Side-chain substitutions in a minibinder for a DUF3019 protein

Target, a DUF3019 domain-containing protein from Alteromonadales: MSSAYAANHSRKENELLVTPKRCVALRKGQTCYQQVTFKWHQEELGDYCLVELSELRNVECWTQVNNAEFSFDFQSDSTRHYALRKSKQNNNIATVIITVSWVFESSKRPKSRWKLF

Starting minibinder, 64 residues: NQQPQDEEEEFMELFRFILRAFAEGEEIPPQQFMRILEEYRQEGQPTEEEQRLIEAFYRILRAA

A model of the two together, with the target as the first chain:
């Protein structure tokens, strides 16, 4: 039995990418706004969609392609998960996360240790 | 005066956050930093020193 499948595992790391993958807003709970770019690659030509997983919303769909680059204005007050799927299928071929964080997640906590310096 | 000290600590924490992101090579676009700084400026009442630092940082980010 050949082990050709082992040699192809590293390509799955690049099957779906997003840049940037981190959105930072000023204060906890604020909506974070950031233009992001998704890139994906598959070996088979086909119909694919990029899906936001919490609401199962198709963000963008393509027909008869095997790769794409797509930008949109991300806006969210929470971390969101996205998946590449074949159209009308529910299995996730690849997934990425856009992390939402805030500069001031605990901004009003006393910093008494610092004041002692 | 607790409020002025808290505001100075907030600005310094914001500034350290941005500097740490640069030092650690975080892939946060310069426009994101400019947006955060502008939101801080519009949300609060930065001191004149803080406003000068924000403007200096804008010049650095625009040059990038």
């Amino acid at each position: 039995m050949s082990s050709a499948y082992a040699a192809n595992h590293s390509r799955k790391e690049n099957e779906l990418l997003v840049t940037p993958k981190r959105c930072v807003a000023l204060r906890k709970g604020q909506t974070c706004y950031q233009q992001v770019t998704f890139k994906w690659h598959q070996e088979e030509l086909g119909d694919y969609c990029l899906v936001e997983l919490s609401e199962l919303r198709n963000v963008e769909c393509w027909t008869q392609v095997n790769n794409a680059e797509f930008s949109f204005d991300f806006q969210s007050d929470s971390t969101r998960h996205y998946a590449l799927r074949k159209s009308k299928q529910n299995n996730n071929i690849a997934t990425v996360i856009i992390t939402v964080s805030w500069v001031f997640e605990s901004s009003k906590r006393p910093k008494s240790r610092w004041k002692l310096f | 005066n607790q409020q002025p000290q808290d505001e100075e600590e907030e600005f310094m924490e914001l500034f350290r956050f941005i500097l740490r992101a640069f030092a650690e090579g975080e892939e946060i676009p310069p426009q994101q930093f400019m947006r955060i700084l502008e939101e801080y400026r519009q949300e609060g009442q930065p001191t004149e020193e803080e406003q000068r630092l924000i403007e200096a940082f804008y010049r650095i980010l625009r040059a990038a």

The site comprised target strand residues R22 to A25 and C32 to Q34, plus loop residues including P20, L26, R27, Q30, V103 and F104. It offered hydrophobic side chains, accessible backbone and positive charges, which the binder met with helix 1, helix 2 and the loop between them. All structures and effects on binding described here were predicted by a model, with none measured at the bench.

1. Q32I, in binder helix 2, underperformed in silico against the starting design, the initial reference. Glutamine had rested against target V24 and hydrogen-bonded to its backbone, whereas isoleucine touched target Q34. The pose shifted, binder P29 lost target Q34, and binder R35 moved its backbone hydrogen bond from target Y33 to V24. Losing the polar amide probably contributed.

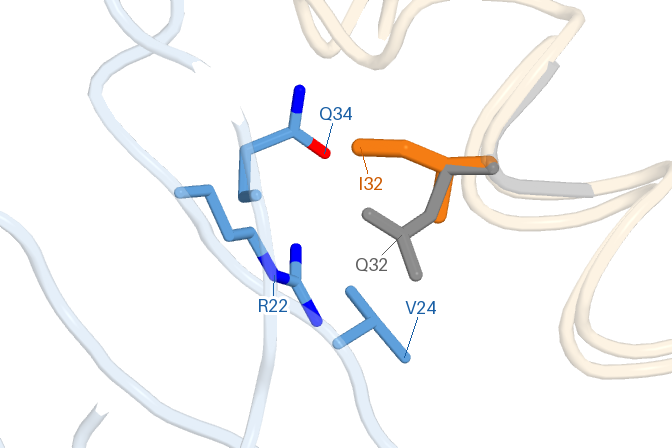
Q32I near target R22, V24 and Q34, with the old binder laid onto the new pose, the old side chain gray, the new one orange and target residues blue. Here and below, any dashes link polar atoms that lie close in one sampled model; some don't hold up in repeat predictions, and the text doesn't count them.

2. Y40F, also in helix 2, ran about level with the reference. Both rings lay against target L26, although the binder moved and its P29 lost contact with target Q34. The tyrosine hydroxyl appeared to add little, and the reference stayed unchanged.

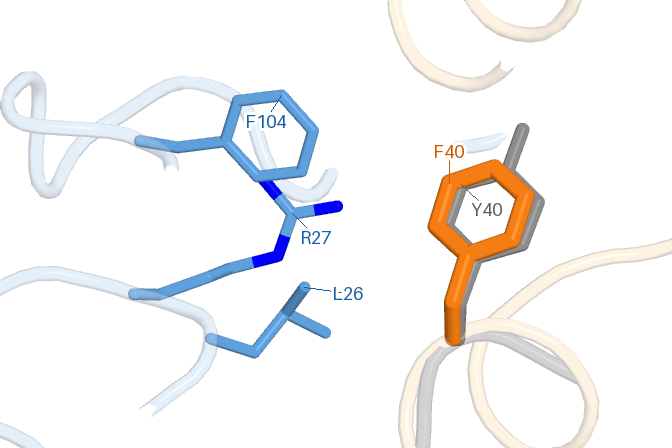
Y40F near target L26, R27 and F104, with the old binder overlaid on the new pose.

3. Q32F underperformed by a wide margin in silico. The model could no longer place the binder reliably, so there were no new contacts to read. A bulky ring unable to hydrogen-bond to the backbone of target V24 was plausibly a poor replacement for glutamine.

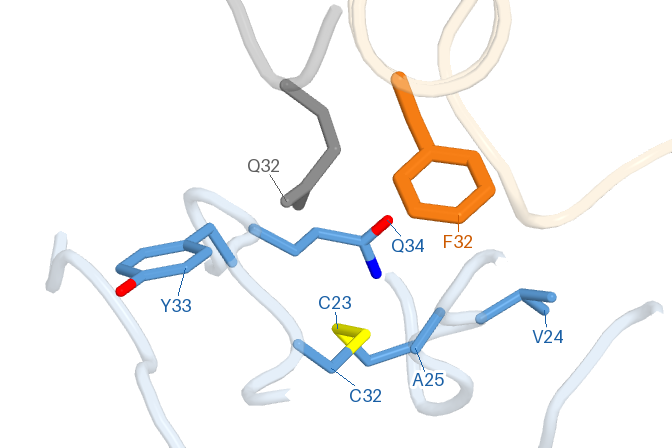
Q32F with target V24, Y33, Q34 and their neighbors.

4. With F17E in helix 1, the variant fell far below the reference in silico. Phenylalanine had covered target V24 and V103, and glutamate yielded no dependable pose. The likely cost was putting a charge against valines, which cannot compensate it for lost water.

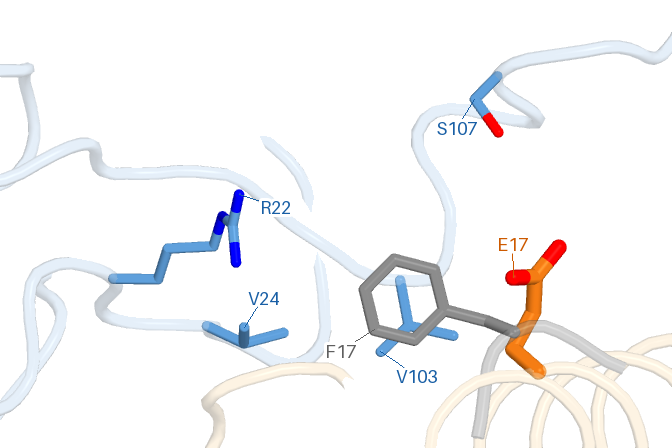
F17E beside target R22, V24, V103 and S107.

5. Y40R outperformed the reference in silico and was carried forward. Arginine kept the contact with target L26, as its long aliphatic stem allows, despite lying near the like charge of target R27. In the shifted pose, binder Q32 gained a hydrogen bond to the backbone of target R22, and binder R35 gained one to that of V24. Binder P29 and I36 lost target Q34 and V103, respectively. The added backbone bonding may have outweighed these losses and any repulsion.

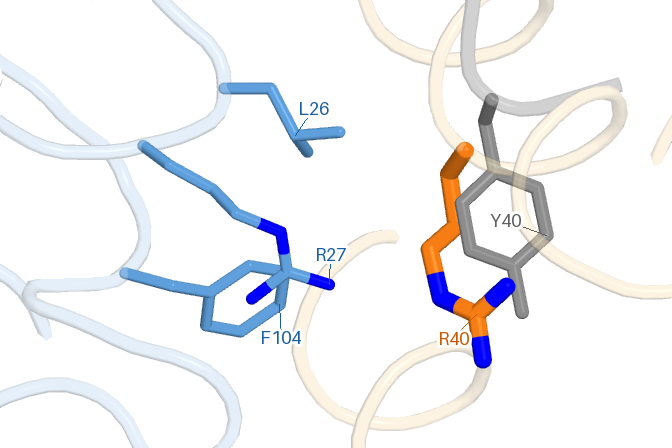
Y40R beside target L26, R27 and F104.

6. F17H heavily underperformed the new reference in silico. The phenylalanine contacts with target V24 and V103 gave way to an uncertain placement. Histidine is aromatic but smaller and more polar, so this result and F17E together suggested that the patch needed a hydrophobic partner.

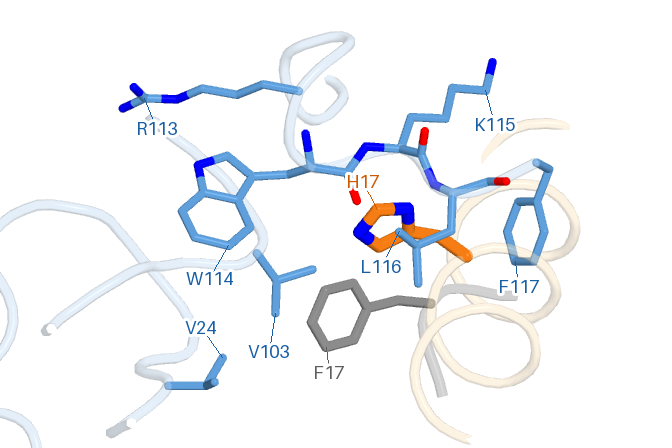
F17H laid onto the earlier pose, with target V24, V103 and R113 to F117.

7. Q32R also underperformed severely in silico. In the reference, glutamine hydrogen-bonded to the backbone of target R22 and V24, bonded to Q34 as well, and nestled against C23 and Q34. Arginine left the pose unresolved. It can donate hydrogen bonds, so its length or charge was the more likely problem.

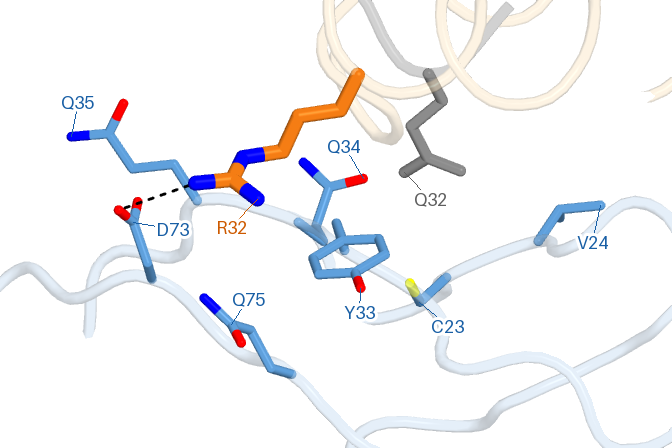
Q32R among target residues including C23, V24, Y33 and Q34.

8. E13R, in helix 1, made little difference in silico and was not kept. The pose moved, but arginine leaned on target F104 as glutamate had. That contact seemed indifferent to the sign of the charge.

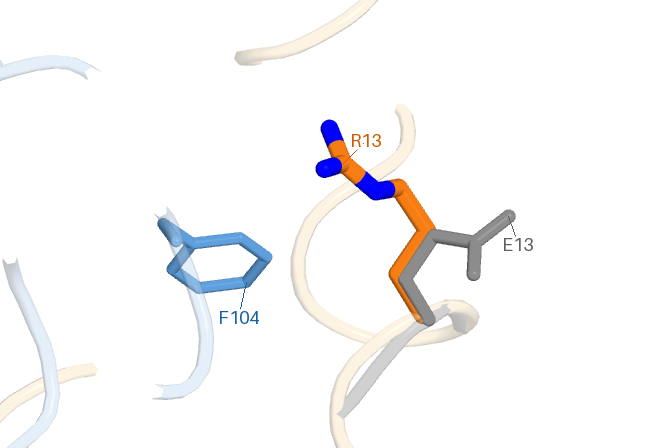
E13R beside target F104, with the old binder overlaid on the new pose.

9. Q32M left the variant far behind the reference in silico. No trustworthy pose replaced the one in which glutamine bonded to target R22, V24 and Q34. Because methionine is similar in size but lacks the amide, the result pointed to hydrogen bonding as a requirement here.

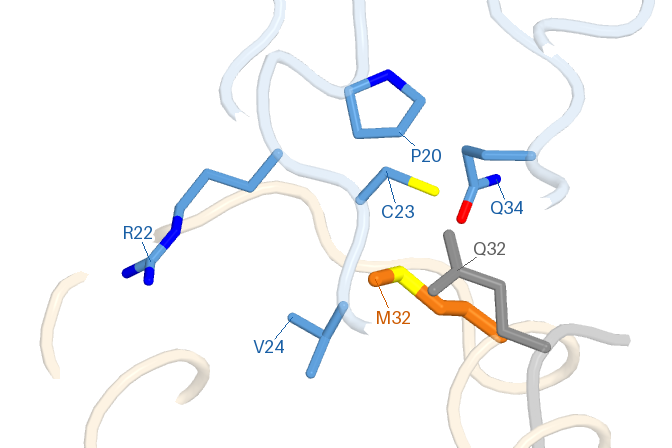
Q32M near target P20, R22, C23, V24 and Q34.

10. R35G, in helix 2, underperformed drastically in silico. Arginine had hydrogen-bonded to the backbone of target V24 and Y33, and without it the model could not settle on a pose. Glycine removes the side chain and also tends to destabilize helices, so either effect could have contributed.

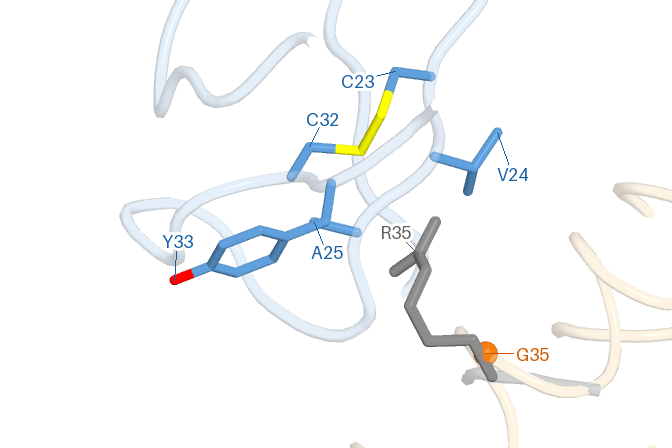
R35G laid onto the earlier pose, with target V24, Y33 and their neighbors.

11. R16Q, in helix 1, roughly matched the reference and was not adopted. Neither side chain engaged the target consistently. The pose shifted and binder R35 lost its bond to the backbone of target Y33, suggesting that this particular bond was dispensable here.

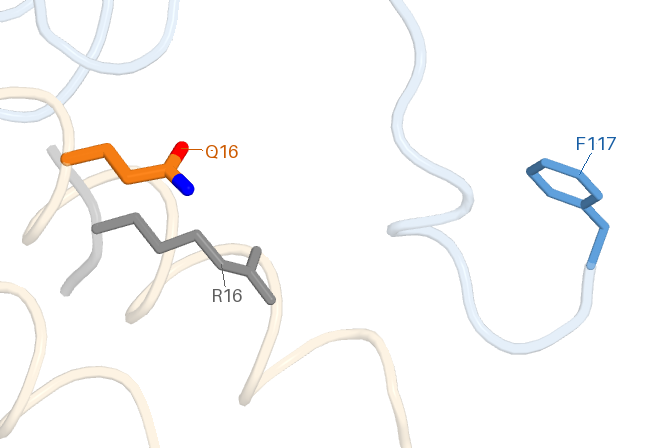
R16Q shown with target F117.

12. Q32N outperformed in silico, and the variant, which also carried Y40R, became the reference. In a shifted pose, asparagine touched target V24 and hydrogen-bonded to its backbone, giving up glutamine's contacts with R22, C23 and Q34. The contacts alone did not explain the gain. Perhaps the shorter amide fitted the strand better or had less flexibility to lose.

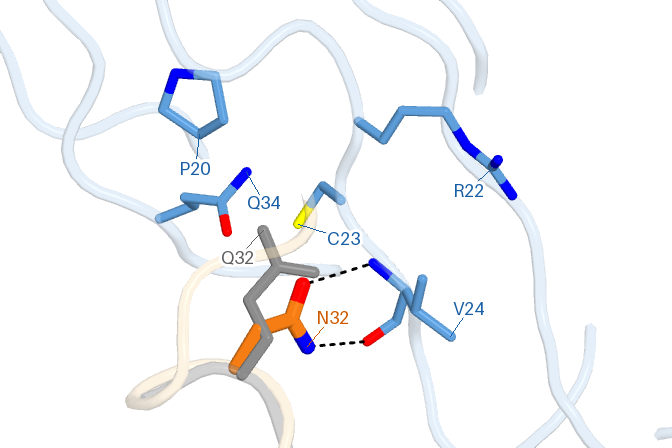
Q32N near target P20, R22, C23, V24 and Q34.

13. E43W, in helix 2, greatly underperformed that reference in silico. Glutamate had formed a salt bridge with target R27, while the tryptophan variant had no reliable placement. Lost charge pairing, added bulk or both may have been responsible.

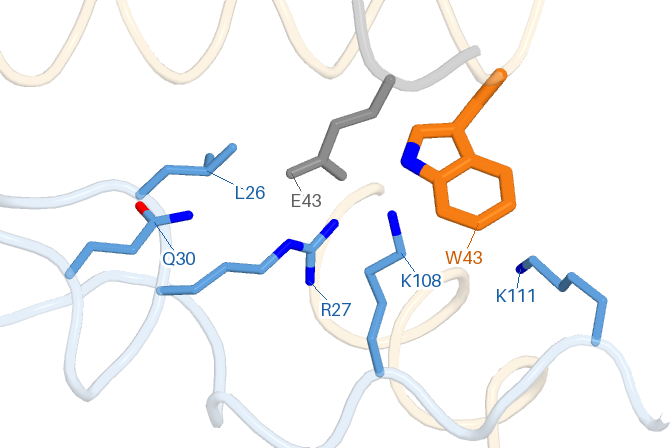
E43W laid onto the earlier pose, with target L26, R27, Q30, K108 and K111.

14. The helix 1 substitution I18V underperformed in silico. Neither residue made a lasting target contact, and binder L14 gained one with target L26, so the interface offered no clear explanation. The smaller side chain may have loosened the binder's own packing.

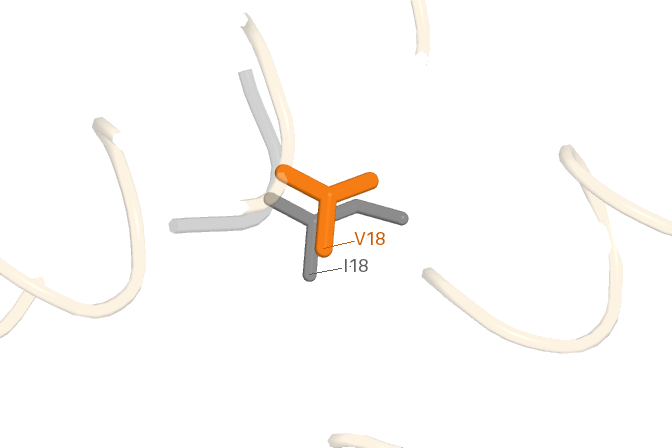
I18V, with no target residue close enough to draw.

15. Q42R, in helix 2, performed on a par with the reference and was not retained. Neither glutamine nor arginine held a steady contact with the target, which probably explained the tolerance.

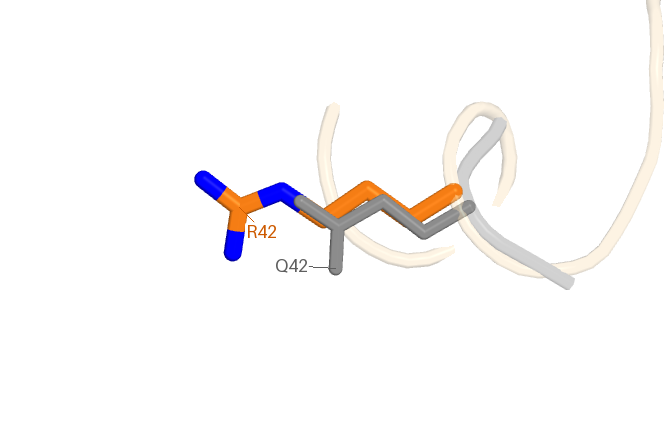
Q42R, with no target residue within drawing range.

16. E13R, now tried alongside Y40R and Q32N, again came out about even in silico and was left out. Either side chain rested on target F104, supporting the earlier reading that charge mattered little there.

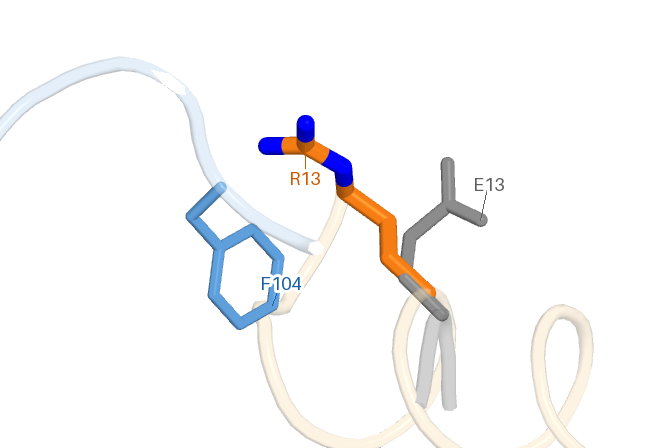
E13R beside target F104.

The best design carried Q32N and Y40R. It far outperformed the starting design in silico, and its interface was predicted with confidence.

Final sequence: NQQPQDEEEEFMELFRFILRAFAEGEEIPPQNFMRILEERRQEGQPTEEEQRLIEAFYRILRAA

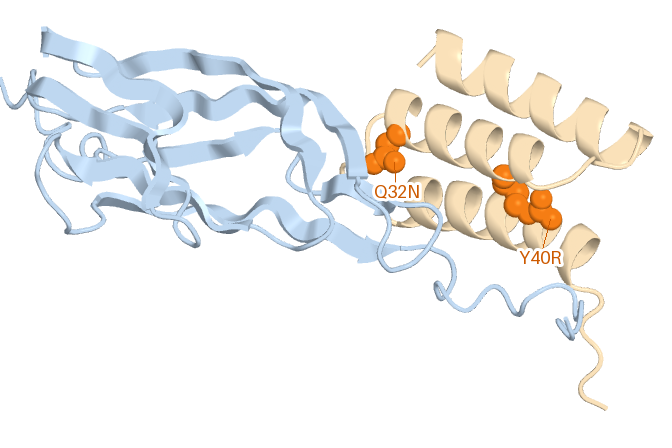
The final complex, with the target pale blue, the binder pale orange and the Q32N and Y40R side chains as orange spheres.

Overall, the predictions favored a binder that hydrogen-bonded to the target's strand backbone around V24 while covering the adjacent hydrophobic surface. Binder position 32 did best with a small neutral amide, asparagine ahead of glutamine, and R35 supplied further backbone bonding. Position 17 favored hydrophobic phenylalanine against target V24 and V103, and position 43 favored glutamate opposite target R27. At position 40, arginine was preferred to either aromatic residue, possibly through its effect on the pose.

The final model also paired binder E7, E10 and E26 with target K111, R27 and R22, respectively, and used binder L14, I28, P29 and I36 for packing, although none of these was varied. Binder positions 13, 16 and 42 tolerated the substitutions tried. The predictions argued against hydrophobic residues or arginine at 32, polar residues at 17, glycine at 35, tryptophan at 43 and shortening I18 to valine.